A minibinder against bacterial peptidoglycan-associated lipoprotein

The starting design is a 67-residue helical minibinder that sits against a loop-rich face of peptidoglycan-associated lipoprotein, a protein of the bacterial cell envelope.

Target: MKFQHKILALALTAGLALFGAACQKKGPVSSGDGVDLINVPLESIHFDFDKYNIRPDAQQKLSSHSEWLKSNPNVNIIIEGNTDEWGTEEYNLALGERRAMAAKNYLVNLGVSADRMNTISYGESRPVNPEHNQAAWAQNRRDDFKGRR

Starting design: MSIYLYLFKGNKAAARKFFEALKEFRVAGGTASEAEEFLKENEEILKGYDAEEILEKVKESLEMAYQ

Predicted starting complex, target first:
Amino acid sequence: MKFQHKILALALTAGLALFGAACQKKGPVSSGDGVDLINVPLESIHFDFDKYNIRPDAQQKLSSHSEWLKSNPNVNIIIEGNTDEWGTEEYNLALGERRAMAAKNYLVNLGVSADRMNTISYGESRPVNPEHNQAAWAQNRRDDFKGRR
Amino acid sequence: MSIYLYLFKGNKAAARKFFEALKEFRVAGGTASEAEEFLKENEEILKGYDAEEILEKVKESLEMAYQ
């Protein structure tokens, strides 16, 4: 009894395999019976200006994320890539995608199945801090992690 | 791009023109210490805008590129 949206037409068969007594397949609802996005305890990771390599501090966070994901095998995630406001909208859309893919690839190398992770880029359109200064730009150069069942 | 639109008060043509000039300057190895000279060379684009704020942001951008 789950859940429809553009993406969901496929993913819906991905019922959560946690029905232990082997009874069932998957998952929960939201406001239109689509796939529910849930918060997961996975901290954002940050990037240096115009880069998408995984910094050492981000590596530590992704290691923790991988352990959590392995302990919660019924949770899939969306990795949301974001940039600061320098560069064109088109350039930043591509940079955000590279940031999200870099995190995904790192997690795959730590043993998280690729099919549990989707990427999206918002480029510069979703700043956590819209101010025009270095502190704000550093906060905006990030990947965020959202869950879905 | 929204920083350029901010500095140029929503004028997309001026913002784009300045964006291209700054990109060329960075590719040529331009540094924050050369930013005043760069703005002087592009002063026609800056006409009517806050040159001091633009200089400050350009310096910040060039400094970030060194990181």

The binder's N-terminus lies along the target loop from E85 to T88. Its first three residues hydrogen-bond to target E85, G87 and E124, while I3, Y4 and Y6 in helix 1 cover target W86 and H132. From helix 2, binder F19 rests on target G87 and T88. Helix 4 lays K57, E60, S61 and M64 across a largely aromatic patch of target F49, W86, H132, Q134 and W137, and binder Q67 reaches target K51.

All structures and outcomes here are computed predictions, with no laboratory measurement behind them. Each variant is made from the working design, the best so far, and compared with it.

Variant 1. Changing F to M at position 19 is predicted to be very harmful. The binder's ring lies on target G87 and T88, and with the flexible methionine there, no reliable complex emerges. Losing a flat packing surface may matter in this particular background, though the contacts alone do not explain so large a drop. The starting design stays.

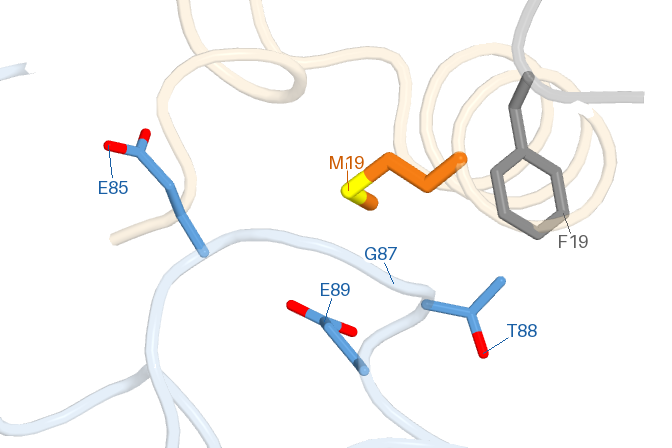
F to M at position 19 beside target G87 and T88, with the old side chain in gray, the new one in orange and target residues in blue. In every panel, a dashed line is a polar contact in that particular model; some don't hold up in repeat predictions, and the text doesn't count them.

Variant 2. M to Q at position 1, with S to G at position 61, is strongly disfavored by the calculation. Binder M1 packs against target T88 and S61 against W86, whereas the variant has no dependable placement. Glutamine could keep the backbone hydrogen bonds of M1 but is more polar, and glycine removes a side chain and tends to loosen a helix. Either could be responsible, and both are dropped.

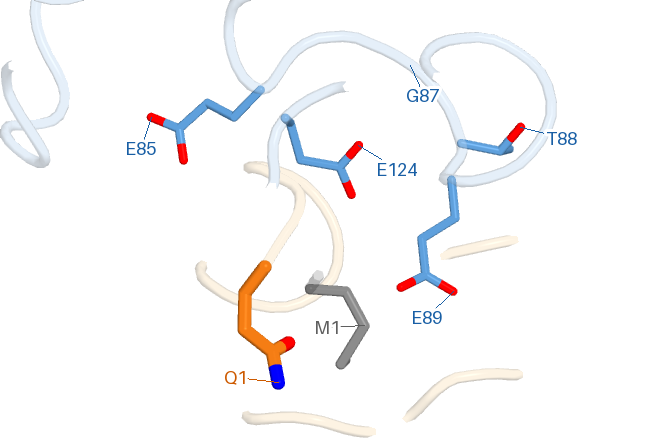
M to Q at position 1, near target E85, G87, T88 and E124.

Variant 3. A to V at position 65 is predicted to be harmless, with no real gain. Alanine at this helix 4 position only grazes target F49, and valine packs against it. However, the binder shifts and the backbone hydrogen bond between its Q67 and target K51 disappears. The changes may offset each other, and alanine stays.

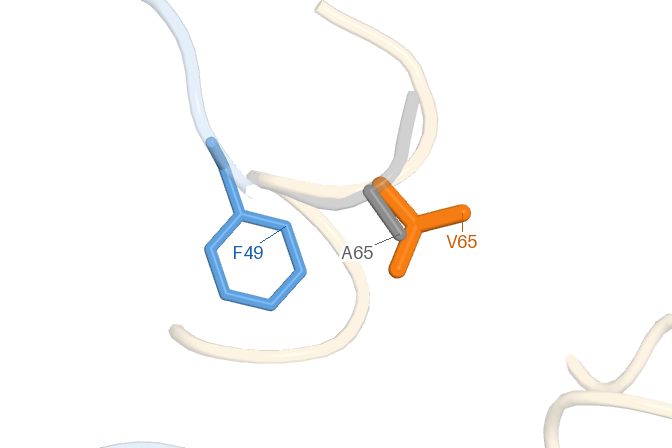
A to V at position 65 next to target F49, with the old binder laid onto the new pose.

Variant 4. With Y to N at position 4 and E to G at position 60, the modelled interaction gets much weaker. Binder Y4 lies against target W86, and E60 against Q134 and W137. Both replacements offer less surface to these tryptophans, which may be why no convincing pose remains. Their effects cannot be separated, and neither is kept.

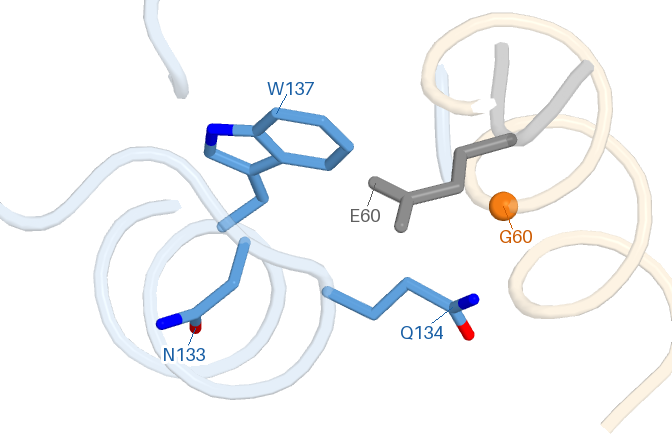
E to G at position 60, near target Q134 and W137.

Variant 5. The combination of R to M at position 26 and M to L at position 64 is predicted to bind far worse. Binder R26, in helix 2, only brushes target F49 and W86, while M64 nestles among F49, W86, Q134 and W137. The variant cannot be placed with confidence. Branched leucine may fit that hollow poorly, but the lost arginine charge could matter too. The pair is discarded.

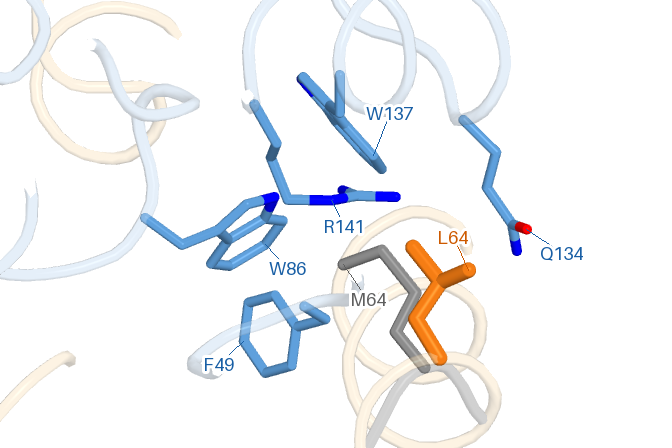
M to L at position 64 among target F49, W86, Q134 and W137, with the variant laid onto the earlier pose.

Variant 6. M to L at position 1 together with M to F at position 64 is predicted to be very harmful and is not retained. Both positions stay hydrophobic, yet the model no longer settles on a complex. Shape may therefore matter, either where binder M1 meets target T88 or where a rigid ring replaces M64 among the target's aromatics.

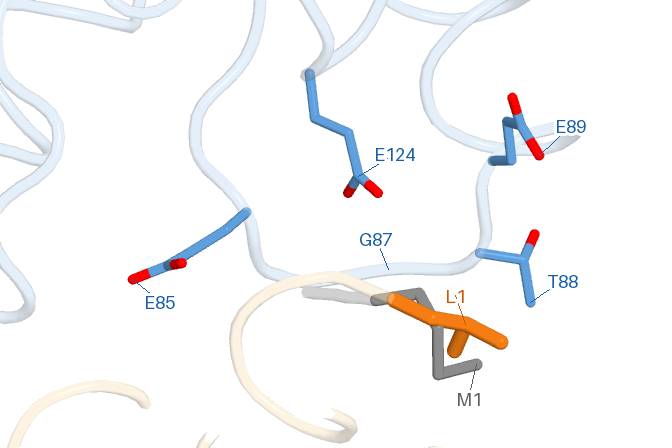
M to L at position 1, near target E85, G87, T88 and E124.

Variant 7. The calculation heavily disfavors Y to H at position 4 paired with Y to D at position 6. These helix 1 tyrosines cover target W86 and H132 respectively, and without them the pose is uncertain. Histidine is a smaller, more polar ring, and aspartate brings negative charge toward a site that already holds target E85. Either might do the damage, and both tyrosines stay.

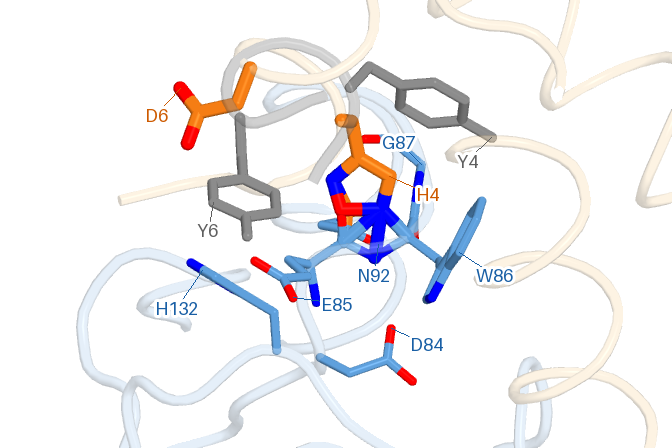
Y to H at position 4 and Y to D at position 6, near target E85, W86 and H132.

Variant 8. On its own, S to N at position 2 makes the modelled interaction much weaker. Binder S2 hydrogen-bonds to target E85 and, through backbone, to E124, while asparagine yields no trustworthy pose. A short hydroxyl probably suits this tight polar spot better than a longer amide, so serine remains.

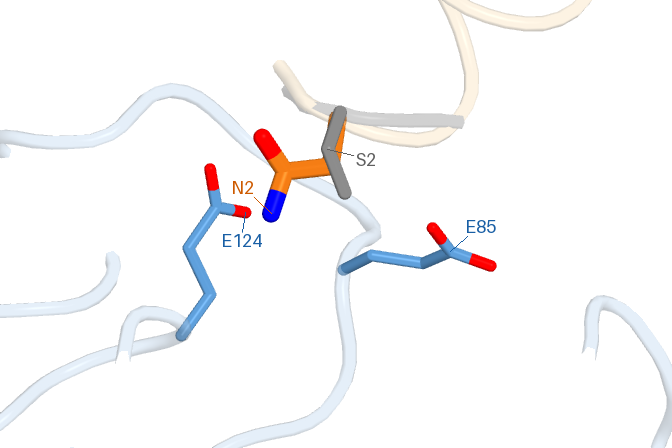
S to N at position 2 beside target E85 and E124, with the variant laid onto the earlier pose.

Variant 9. The variant with Y to F at position 6 is predicted to bind worse. Phenylalanine still packs against target H132, but the binder moves and its Q67 loses the hydrogen bond to target K51. That bond also goes in variant 3 at no net cost, so the contacts do not explain why the hydroxyl matters. Tyrosine is kept.

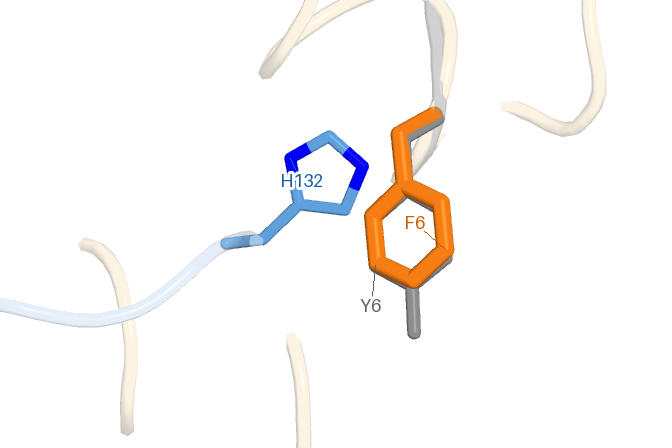
Y to F at position 6 against target H132, with the old binder laid onto the new pose.

Variant 10. Pairing M to L at position 1 with M to Y at position 64 is strongly disfavored by the calculation. As in variant 6, no credible complex forms in the model. Tyrosine may crowd the hollow between target F49, W86 and W137, but both variants share the leucine, which could account for both results. The methionines stay.

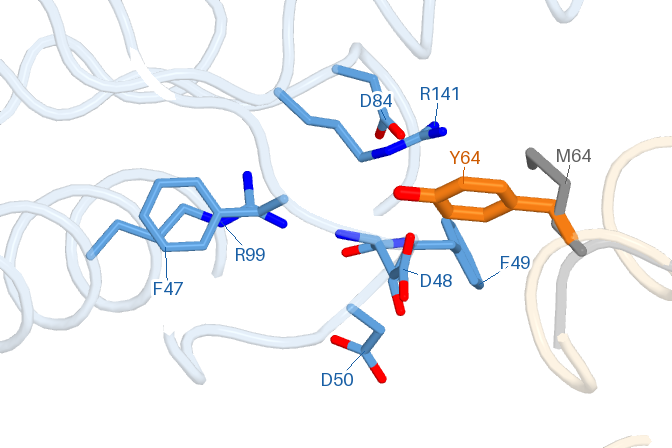
M to Y at position 64 near target F49, D50 and R141, with the variant laid onto the earlier pose.

Variant 11. I to Y at position 3 is predicted to be very harmful. Binder I3 fits against target E85, W86 and H132 and makes a backbone hydrogen bond to E85, while the tyrosine variant has no well-defined pose. The long ring is probably too bulky here and may pull that backbone out of place. Isoleucine remains.

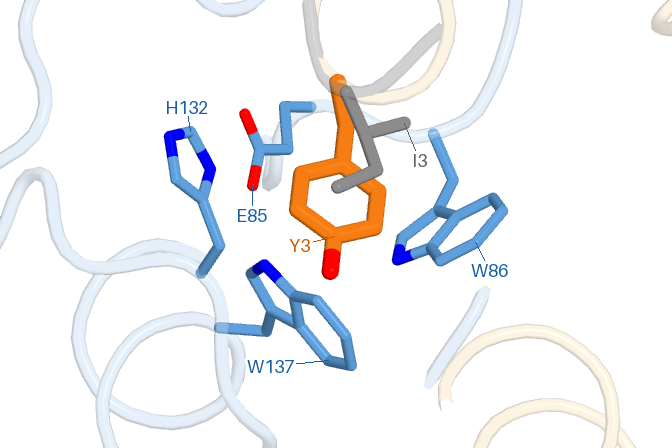
I to Y at position 3 among target E85, W86, H132 and W137, with the variant laid onto the earlier pose.

Variant 12. V to E at position 27 is predicted to be helpful and enters the working design. Neither side chain at this helix 2 position makes lasting contact with the target. The pose shifts, and binder Q67 again lets go of target K51. The contacts do not account for the gain, though glutamate may suit the helix better than a beta-branched valine.

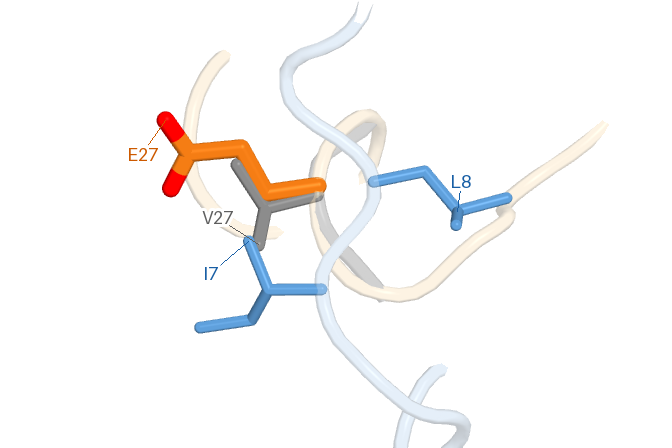
V to E at position 27 near target I7 and L8, with the old binder laid onto the new pose.

Variant 13. With A to L at position 28 and E to V at position 41, the design is predicted to bind far worse and has no reliable pose. The original residues only skim the target's N-terminal stretch, binder A28 at K6 and I7 and binder E41 at F3. Such light contacts explain little, and the added hydrophobic groups may instead disturb binder helices 2 and 3. Neither is carried forward.

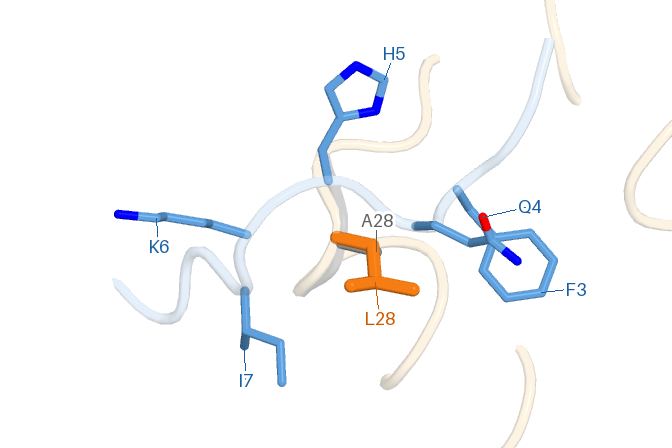
A to L at position 28 near target K6 and I7, with the variant laid onto the earlier pose.

Variant 14. K to R at position 23 is predicted to be neutral. The binder shifts, but this helix 2 position keeps its positive charge and holds no stable target contact either way. The working design keeps lysine.

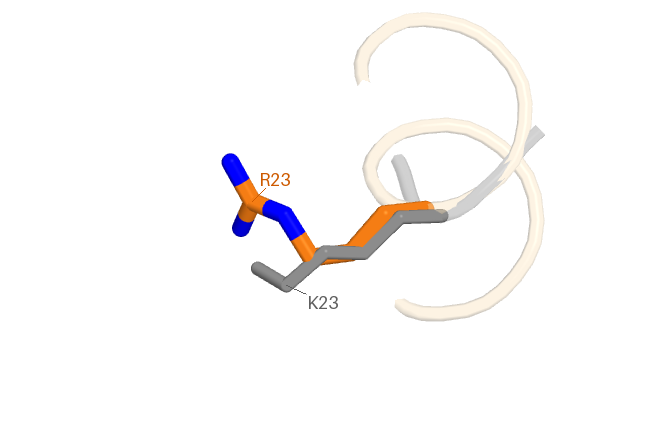
K to R at position 23, with no target residue close enough to be drawn.

Variant 15. Q to F at position 67 weakens the modelled interaction. In the working design, this terminal glutamine no longer has a regular partner. Phenylalanine just reaches target D48 and K51 as the pose shifts, and these charged residues probably offer a ring little burial. Glutamine stays.

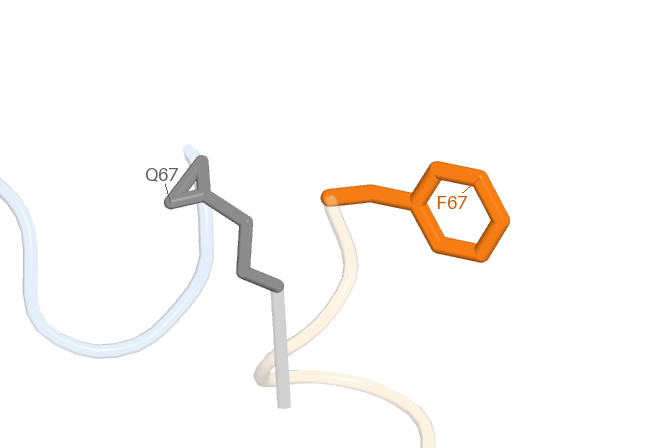
Q to F at position 67, with the old binder laid onto the new pose and no target residue close enough to be drawn.

Variant 16. K to E at position 47 with S to F at position 61 is strongly favored by the calculation, and both join the working design. Binder position 47 lies in a loop and engages the target with neither side chain. At position 61, serine meets only target W86, while phenylalanine packs against F49 as well. Filling that aromatic patch is the likelier explanation, but the charge reversal is not tested separately.

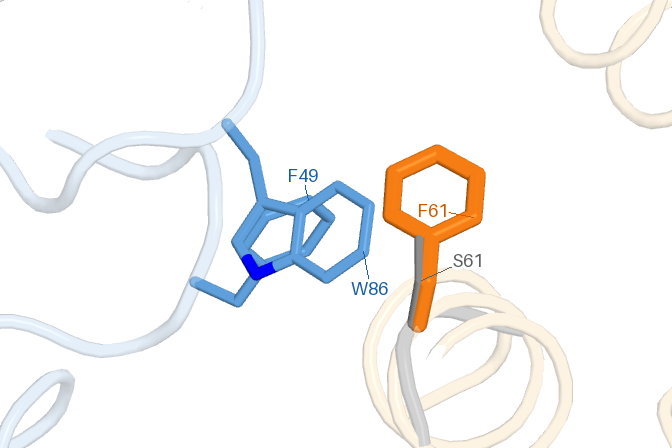
S to F at position 61 against target F49 and W86, with the old binder laid onto the new pose.

Variant 17. F to M at position 19 with E to Q at position 60 is predicted to bind better, and both are adopted. Binder M19 keeps the contact with target T88 but not G87. Q60 lies on target Q134 and W137 as glutamate does, and a neutral amide may sit more easily there. The same methionine is very harmful in variant 1, so its effect appears to depend on the rest of the binder, and neither substitution can take the credit alone.

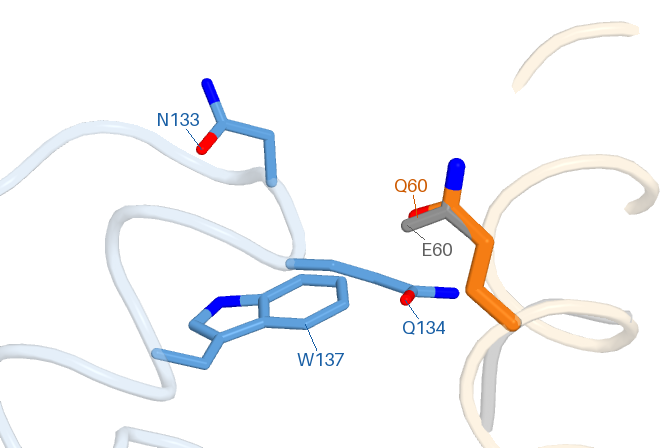
E to Q at position 60, beside target Q134 and W137.

The best design overall carries M19, E27, E47, Q60 and F61, and is predicted to bind far better than the start, with a confidently modelled interface. Binder R26 now forms a salt bridge with target D50, S2 gains a further hydrogen bond to E124, and A65 packs against F49.

Final design: MSIYLYLFKGNKAAARKFMEALKEFREAGGTASEAEEFLKENEEILEGYDAEEILEKVKQFLEMAYQ

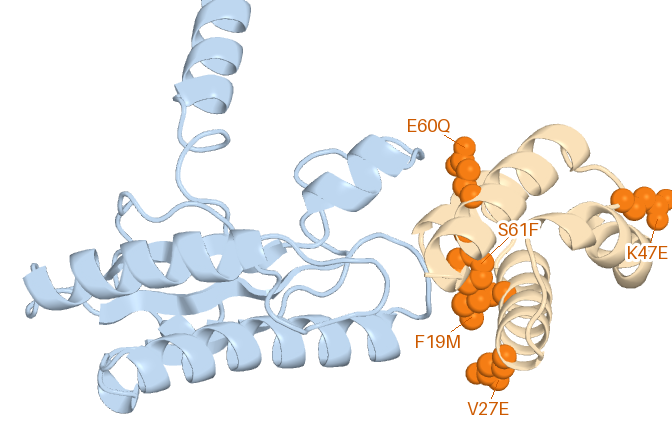
The final complex, with the target in pale blue, the binder in pale orange and the side chains that differ from the start as orange spheres.

For this target, the predictions favor a binder whose N-terminus hydrogen-bonds to the E85 loop and E124, with a small hydroxyl at position 2, a compact hydrophobic residue at 3 and tyrosine at 6. They also favor helix 4 covering target F49, W86 and W137 with the long side chain of K57, a neutral amide at 60, an aromatic ring at 61 and flexible methionine at 64. The evidence at 60, 61 and 64 comes from paired substitutions, as does the case for keeping binder M1, Y4 and R26. Away from the main contacts, glutamate is favored at 27, while the preference at 19 depends on context. The calculation argues against enlarging positions 2 or 3, removing the hydroxyl at 6 or adding a ring at 67, and, less certainly, against glycine in helix 4 or more hydrophobic side chains at 28 and 41.